Antibody Fv variants against a Synergistota acylphosphatase

Target acylphosphatase: MGDHKCVRVIITGIVQGVGFRWRARRTAMALDVHGWIRNRPDGSVEAVLQGPSNLVDEMLDWVSKGPPGAVVMGITTSPCEADPDLPDFQILGSG

Starting Fv: VH: QVQLVQSGAEVKKPGASVKVSCKAFGYTFTKYPIHWVRQAPGQGLEWVGWIAPLIGKTNYAQKFQGRVTMTRDTSISTAYMELSRLRSDDTAVYYCARDLPQDWAFAIWGQGTMVTVSS VL: DIQMTQSPSSVSASVGDRVTIACRASESIGNFLNWYQQRPGKAPQLLIYAASYLHSGVPSRFSGSGSGTDFTLTINSLQPEDFATYYCQQDYLEPLTFGGGTKLEIK

Structure prediction before any mutation:
Amino acid sequence: MGDHKCVRVIITGIVQGVGFRWRARRTAMALDVHGWIRNRPDGSVEAVLQGPSNLVDEMLDWVSKGPPGAVVMGITTSPCEADPDLPDFQILGSG
Amino acid sequence: QVQLVQSGAEVKKPGASVKVSCKAFGYTFTKYPIHWVRQAPGQGLEWVGWIAPLIGKTNYAQKFQGRVTMTRDTSISTAYMELSRLRSDDTAVYYCARDLPQDWAFAIWGQGTMVTVSS
Amino acid sequence: DIQMTQSPSSVSASVGDRVTIACRASESIGNFLNWYQQRPGKAPQLLIYAASYLHSGVPSRFSGSGSGTDFTLTINSLQPEDFATYYCQQDYLEPLTFGGGTKLEIK
Repeated sequence: MGDHKCVRVIITGIVQGVGFRWRARRTAMALDVHGWIRNRPDGSVEAVLQGPSNLVDEMLDWVSKGPPGAVVMGITTSPCEADPDLPDFQILGSG
Repeated sequence: QVQLVQSGAEVKKPGASVKVSCKAFGYTFTKYPIHWVRQAPGQGLEWVGWIAPLIGKTNYAQKFQGRVTMTRDTSISTAYMELSRLRSDDTAVYYCARDLPQDWAFAIWGQGTMVTVSS
Repeated sequence: DIQMTQSPSSVSASVGDRVTIACRASESIGNFLNWYQQRPGKAPQLLIYAASYLHSGVPSRFSGSGSGTDFTLTINSLQPEDFATYYCQQDYLEPLTFGGGTKLEIK
């Protein structure tokens, strides 16, 4: 259906070492947004968010603010190919 | 302004069930999980689980799995917790709580519902 | 499950005193640690979240510190309204768990 989307997001700023990935996972699980999140070597955080468009938008709003102690300086989004086999939201290893 | 208001005290016999309600005011009910926390008389706090009201997704502490059911009615901004096969050590004040927007710290608490289980 | 151990279980103090309360997690929880105050007959109230952030409206005499496994709540210049029970709570892993509480009593 046309109500779903997949969005890849790169989050820059003071966003690693502040519990970003753990708190993002909890939010994604409560919204039933699927995908993953990881730290990148350049200090940014990368995520894939997939689900109903309105719920992905709620998740993007959360990501734009970040958890306590984060300073989000920039967000870059791009569409991604939907993967119907994505499990519940995961934290990927890199960190 | 933002508040959670719970149903009144309940007295139950062992083996019965109890259903406690938690009505939300002053915020968009579906945006935040509702957690349930209980406190036996003179004791500390024990987390029971949460419900995500938008889609009804739940997660329960293992201790309560199989005896607790959390539900909601979004049309009246109300969450419910039902505990079955009650026993005397279920006597406690049951709280509902809502987290902070960006963290799962419980910023808003209901007033609590005393559930007394006695023969 | 992550066990949270508070010490002391009770403390007697006078108005104006500086009080510290310790909380220890059975495994590393980063900064996923919250503090609550509970006055007799009332629901708990959030004081500190993410180990060190004051919740809106909480007086600056309260402060939190620590990370990993060892955490401290400090109350500088104790006031009469501060006599209550204090709980730490981890929100790192489910089930969410609380410390056993520290009762702060007037001397």

The site spanned two helical stretches, around Trp22 to Leu31 and Asn54 to Lys65, and adjoining loops carrying Gly19, Asp32 and Gly66 to Gly69. Binder residues carry H: (heavy chain) or L: (light chain), target residues have no prefix, and numbering is sequential along each chain. Every structure and binding outcome here was computed, not measured. Each design was compared with its parent, the best design up to that point.

1. The swaps were H: glutamine 102 to isoleucine (CDR-H3) and L: alanine 50 to glutamate (CDR-L2). H:Gln102 had hydrogen-bonded to the Trp62 and Gly66 backbones and lain against Trp62 and Lys65, while L:Ala50 touched Pro68. The pair was predicted to impair binding. No reliable pose emerged, but isoleucine cannot make those side-chain hydrogen bonds, and glutamate may suit a proline surface poorly.

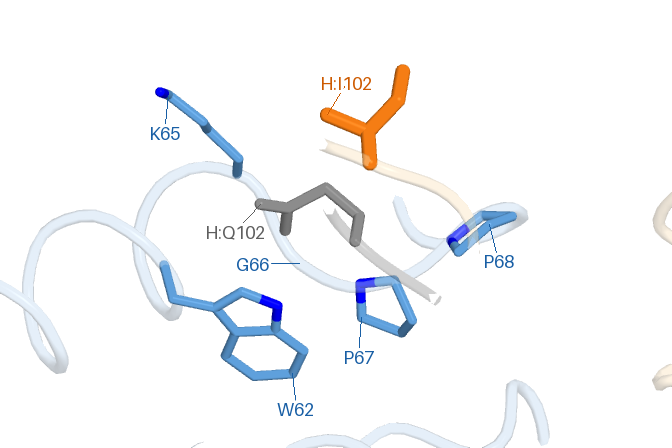
H: glutamine 102 (gray) to isoleucine (orange), with target Trp62, Lys65 and Gly66 in blue. Throughout, dashed lines are the polar contacts of just the one model drawn; the description keeps to bonds found in a majority of the models.

2. This design changed H: tryptophan 104 to tyrosine (CDR-H3) and L: asparagine 31 to aspartate (CDR-L1). The tryptophan had rested on Arg26, and the asparagine hydrogen-bonded to Arg23. It scored below the parent. Aspartate could in principle pair with arginine, but the modelled geometry was too uncertain to explain the result.

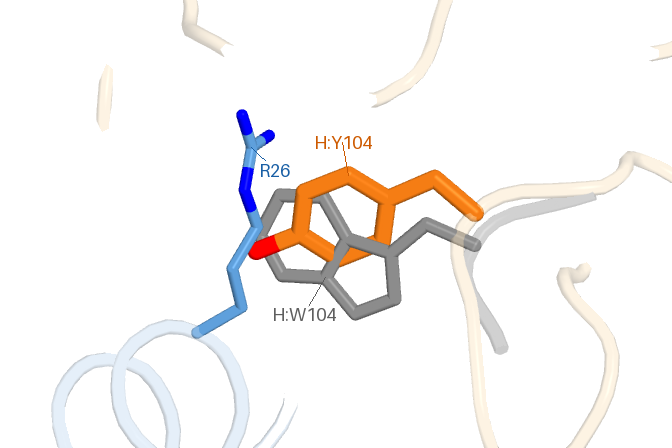
H: tryptophan 104 to tyrosine, beside target Arg26.

3. H: isoleucine 55 to lysine, at a CDR-H2 contact with Asp32, accompanied H: glutamine 102 to histidine, beside Trp62, Lys65 and Gly66. The design scored level with the parent and was not kept. The lysine formed a salt bridge with Asp32 and the histidine hydrogen-bonded to Trp62, but the Gly66 bond disappeared, as did one from H:Lys57 to Met29. Gains and losses may have cancelled.

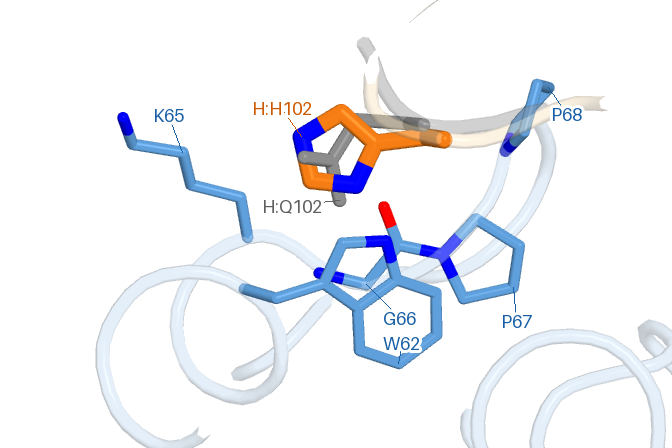
H: glutamine 102 to histidine, near target Trp62, Lys65 and Gly66.

4. L: phenylalanine 32 to tryptophan (CDR-L1) was paired with L: tyrosine 92 to leucine (CDR-L3). Both original rings had touched Trp22, and L:Phe32 also met Gly19 and Arg23. The result was expected to be a weaker binder. It could not be placed confidently, though enlarging one ring and removing the other possibly spoiled the fit around Trp22.

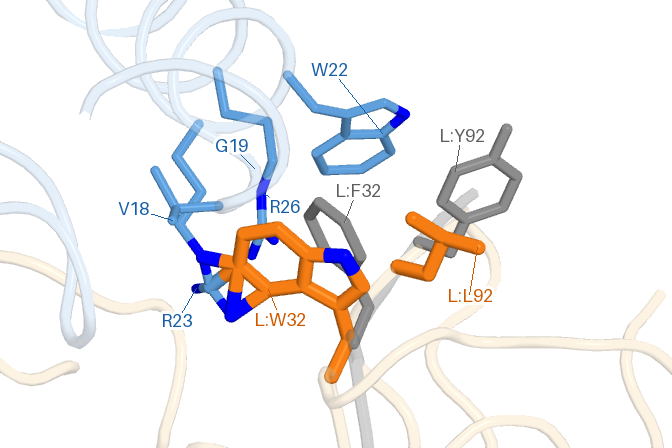
L: phenylalanine 32 to tryptophan and L: tyrosine 92 to leucine, around target Trp22 and Arg23.

5. Next came L: tyrosine 53 to arginine (CDR-L2) and L: aspartate 91 to glycine (CDR-L3). The tyrosine had covered Pro68 and hydrogen-bonded to the Gly69 backbone, while the aspartate's backbone bonded to Arg26. The swaps were predicted to destabilize the complex. Without a dependable structure, lost ring packing and a looser loop remained only possible causes.

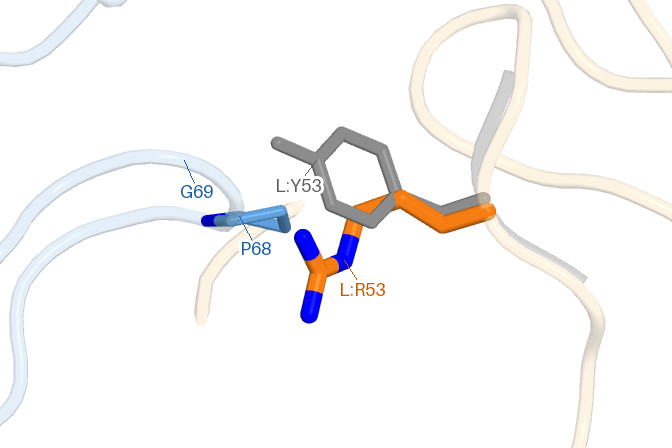
L: tyrosine 53 to arginine, by target Pro68 and Gly69.

6. H: proline 101 to leucine (CDR-H3) went with L: tyrosine 92 to asparagine. The proline had only grazed Trp62, whereas the tyrosine leaned on Trp22. By the model, this design was less likely to bind. Its contacts were unresolved, but a small amide may substitute poorly for a ring against tryptophan.

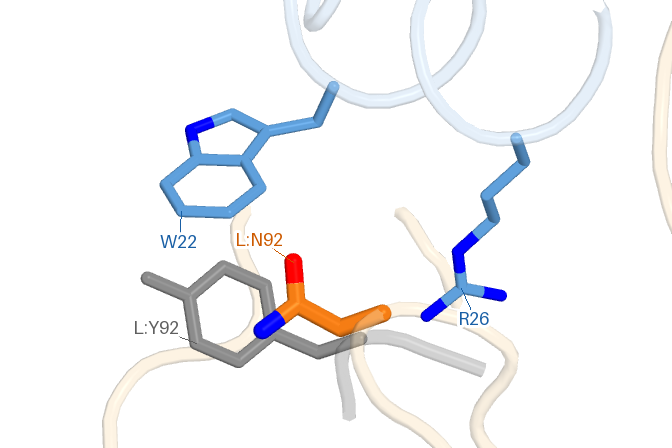
L: tyrosine 92 to asparagine, near target Trp22 and Arg26.

7. Two neighbours changed together: L: aspartate 91 to tyrosine and L: tyrosine 92 to arginine. Both had hydrogen-bonded to Arg26 through their backbones. The design scored below the parent and gave no trustworthy pose. Removing a negative charge and adding a positive one plausibly disfavored the approach of Arg26.

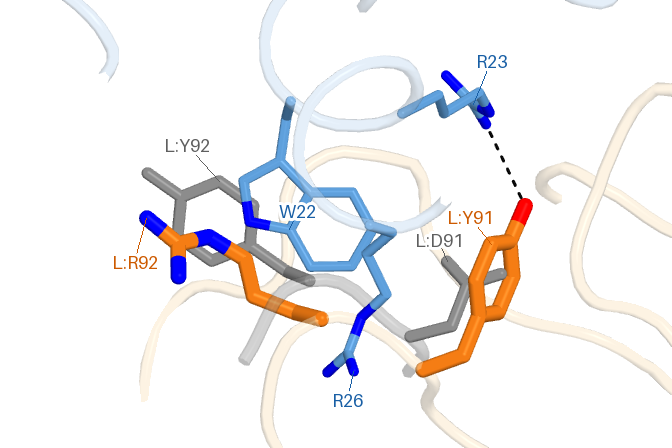
L: aspartate 91 to tyrosine and L: tyrosine 92 to arginine, facing target Trp22, Arg23 and Arg26.

8. H: leucine 54 to tryptophan (CDR-H2) and L: tyrosine 92 to phenylalanine altered contacts with Leu55 and Trp22, respectively. The pair was predicted to improve binding, and this design became the parent. H:Trp54 reached Asn54 as well as Leu55, while L:Phe92 stayed on Trp22 without the backbone bond to Arg26. The indole's broader surface may have helped, although neither swap was tested alone.

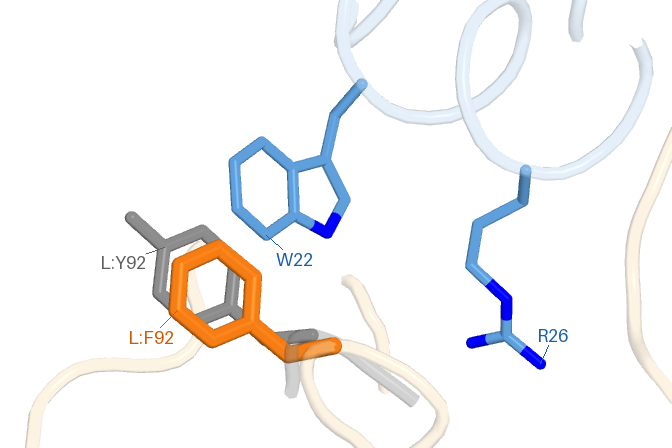
L: tyrosine 92 to phenylalanine, near target Trp22 and Arg26.

9. This design combined L: tyrosine 53 to phenylalanine, at Pro68 and Gly69, with L: leucine 96 to phenylalanine, at a marginal CDR-L3 contact with Arg26. It was expected to be a much stronger binder, and both swaps were carried forward. L:Phe53 traded its hydrogen bond for packing against Gly69 and still covered Pro68. L:Phe96 hardly reached Arg26, but L:Phe32 now lay against it. Closer packing was a possible reason, though these small changes did not fully explain so large a gain.

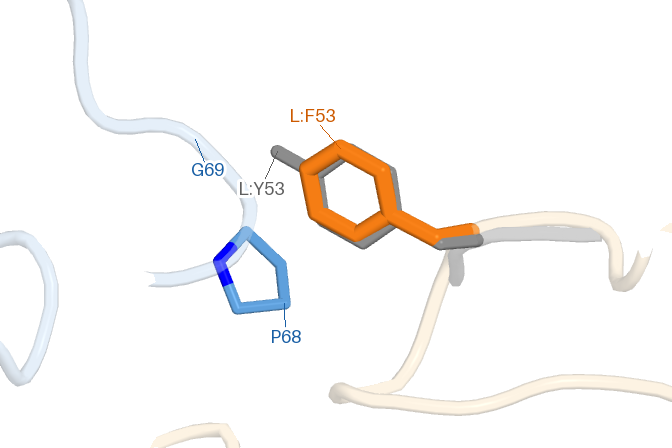
L: tyrosine 53 to phenylalanine, by target Pro68 and Gly69.

10. H: glutamine 102 to tryptophan joined L: aspartate 91 to tryptophan. The glutamine had bonded to Trp62 and Gly66, and in this parent the aspartate formed a salt bridge with Arg26. The design scored far below the parent. H:Trp102 spread to Phe20, Arg23, Val63 and Pro67, and L:Trp91 met Trp22, Arg23 and Arg26. The added surface apparently could not repay the lost Trp62 hydrogen bond and aspartate charge, even with L:Glu94 now pairing with Arg26.

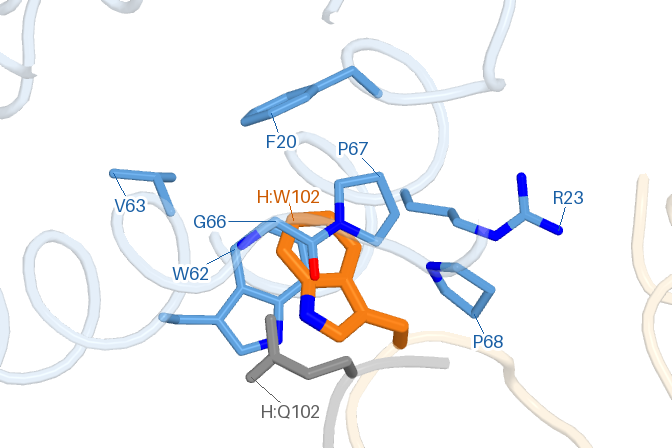
H: glutamine 102 to tryptophan, among target Phe20, Arg23, Trp62 and Gly66.

11. The swaps were H: proline 101 to isoleucine, at the fringe of Trp62, and L: tyrosine 49 to phenylalanine, at a framework contact with Pro68. They were predicted to impair binding severely. L:Phe49 kept Pro68 and the H:Ile101 backbone bonded to Thr27, but L:Asp91 lost its salt bridge. Removing proline's rigidity may have shifted the loops around Arg26.

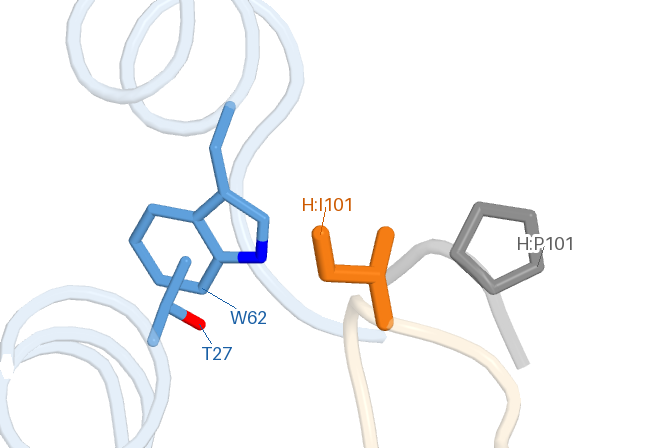
H: proline 101 to isoleucine, near target Thr27 and Trp62.

12. H: tryptophan 50 to phenylalanine (CDR-H2) was combined with L: aspartate 91 to glycine. The tryptophan had touched Ala30, and the aspartate paired with Arg26. The model rated this design far less likely to bind and settled on no clear pose. Glycine cannot form the salt bridge, which probably contributed.

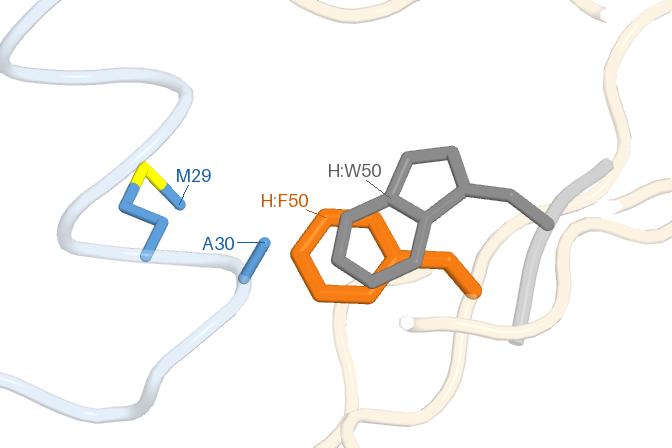
H: tryptophan 50 to phenylalanine, beside target Met29 and Ala30.

13. H: glutamine 102 to methionine came with L: leucine 93 to valine (CDR-L3), changing the partner of the Trp62 and Gly66 backbones and a contact with Trp22. A much weaker binder was expected. The arrangement was uncertain, but methionine lacks glutamine's amide, so lost hydrogen bonding was a plausible cause.

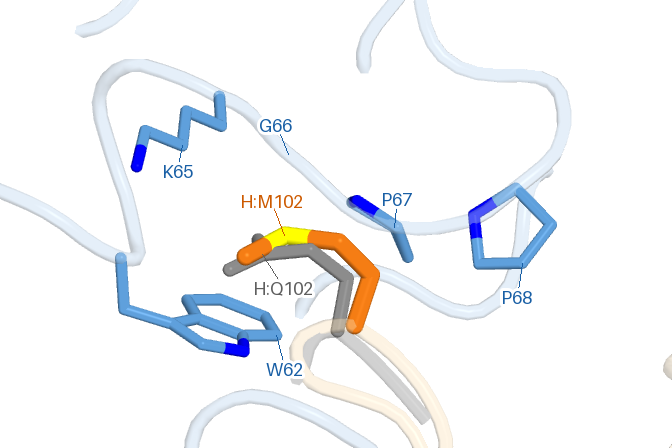
H: glutamine 102 to methionine, near target Trp62, Lys65 and Gly66.

14. L: phenylalanine 32 to tyrosine and L: phenylalanine 53 to tryptophan enlarged two aromatic side chains. The first had met Trp22, Arg23 and Arg26, the second Pro68 and Gly69. The swaps were predicted to destabilize the complex greatly. No contacts could be assigned reliably, though one or both sites may have lacked room.

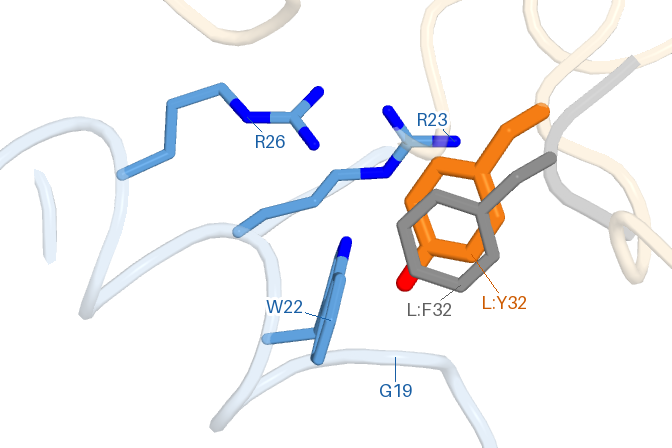
L: phenylalanine 32 to tyrosine, among target Gly19, Trp22, Arg23 and Arg26.

15. This design made H: tryptophan 50 to valine, at Ala30, and L: aspartate 91 to glutamate, at Arg26. It scored far below the parent. Glutamate preserved the salt bridge, but valine made no lasting target contact, and hydrogen bonds to the Met29 and Trp22 backbones vanished. The missing indole, the longer acid or both could have been responsible.

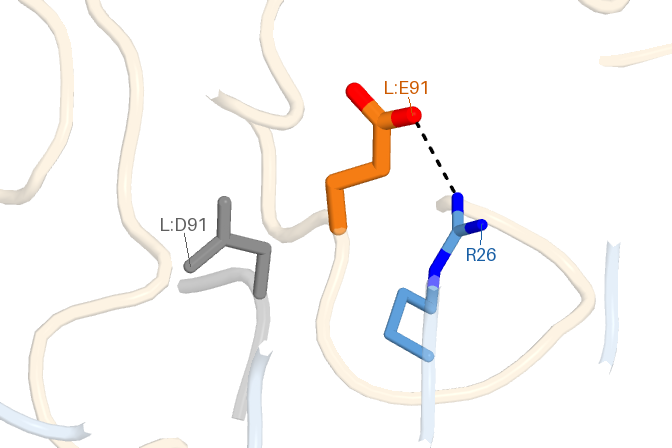
L: aspartate 91 to glutamate, beside target Arg26.

16. H: proline 33 to leucine (CDR-H1) and H: alanine 52 to asparagine (CDR-H2) both faced Ala30, which the proline had brushed and the alanine had packed against. They were predicted to improve binding greatly, giving a new parent. H:Leu33 pressed on Ala30, and H:Asn52 hydrogen-bonded to its backbone. H:Trp54 gained Leu31 and Glu58, while H:Ile55 moved from Asp32 to Leu31. Together the swaps seemed to seat the heavy chain more snugly on this helix end.

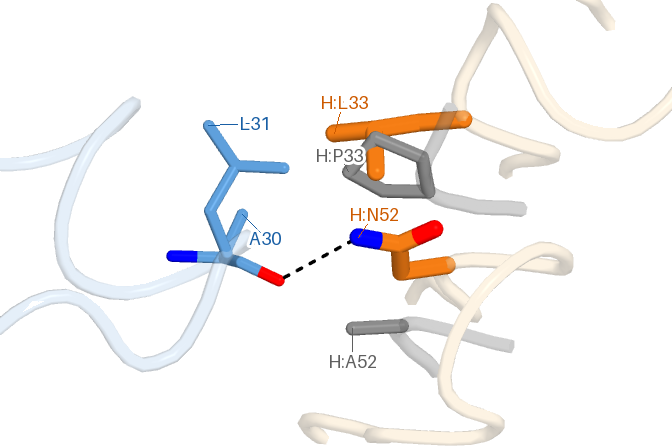
H: alanine 52 to asparagine and H: proline 33 to leucine, by target Ala30 and Leu31.

17. L: aspartate 91 to phenylalanine and L: phenylalanine 92 to leucine changed partners of Arg26 and Trp22, respectively. The design was expected to be a far weaker binder. L:Phe91 touched Arg23 and L:Leu92 kept Trp22, but Arg26 lost its salt bridges to L:Asp91 and H:Asp103. A new one from L:Glu94 apparently did not compensate.

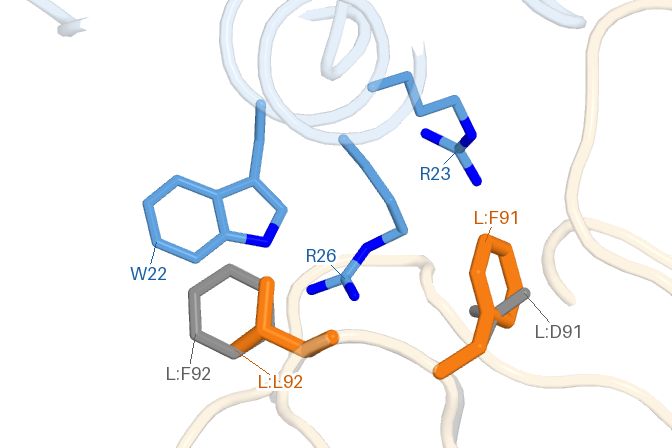
L: phenylalanine 92 to leucine and L: aspartate 91 to phenylalanine, facing target Trp22, Arg23 and Arg26.

Design 16 was the best overall, scoring far above the start with a confidently modelled interface. It carried H:Leu33, H:Asn52, H:Trp54, L:Phe53, L:Phe92 and L:Phe96.

Final Fv: VH: QVQLVQSGAEVKKPGASVKVSCKAFGYTFTKYLIHWVRQAPGQGLEWVGWINPWIGKTNYAQKFQGRVTMTRDTSISTAYMELSRLRSDDTAVYYCARDLPQDWAFAIWGQGTMVTVSS VL: DIQMTQSPSSVSASVGDRVTIACRASESIGNFLNWYQQRPGKAPQLLIYAASFLHSGVPSRFSGSGSGTDFTLTINSLQPEDFATYYCQQDFLEPFTFGGGTKLEIK

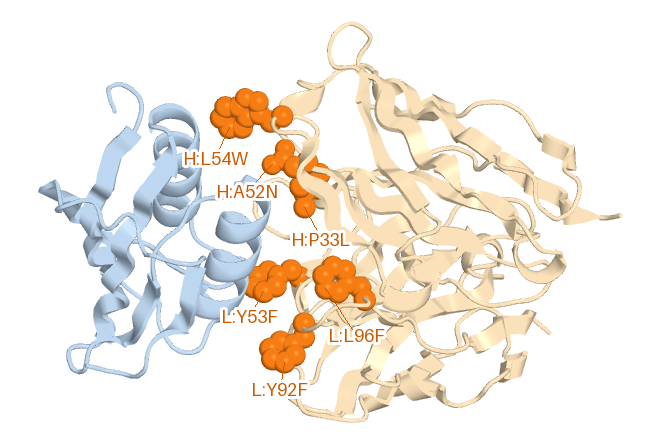
The final complex, with the target pale blue, the binder pale orange and side chains that differ from the start as orange spheres.

Because swaps always came in pairs, preferences at single positions remained inferences. Around Arg23 and Arg26, the predictions favored aspartates at H:103 and L:91. They favored phenylalanines at L:32 and L:92 against Trp22, and at L:53 over Pro68 and Gly69. Around Ala30, Leu31 and Leu55, they favored hydrophobic bulk from H:Leu33, H:Trp50 and H:Trp54, with a hydrogen bond from H:Asn52. Salt bridges from H:Lys31 to Glu58 and H:Lys57 to Asp32 flanked that patch. At H:102, the preferred side chain was polar and able to bond to Trp62, as in glutamine or perhaps histidine.

The predictions disfavored designs that replaced L:Asp91 or H:Pro101, shrank H:Trp50, put a hydrophobic residue at H:102, removed the ring at L:92 or enlarged L:Phe32.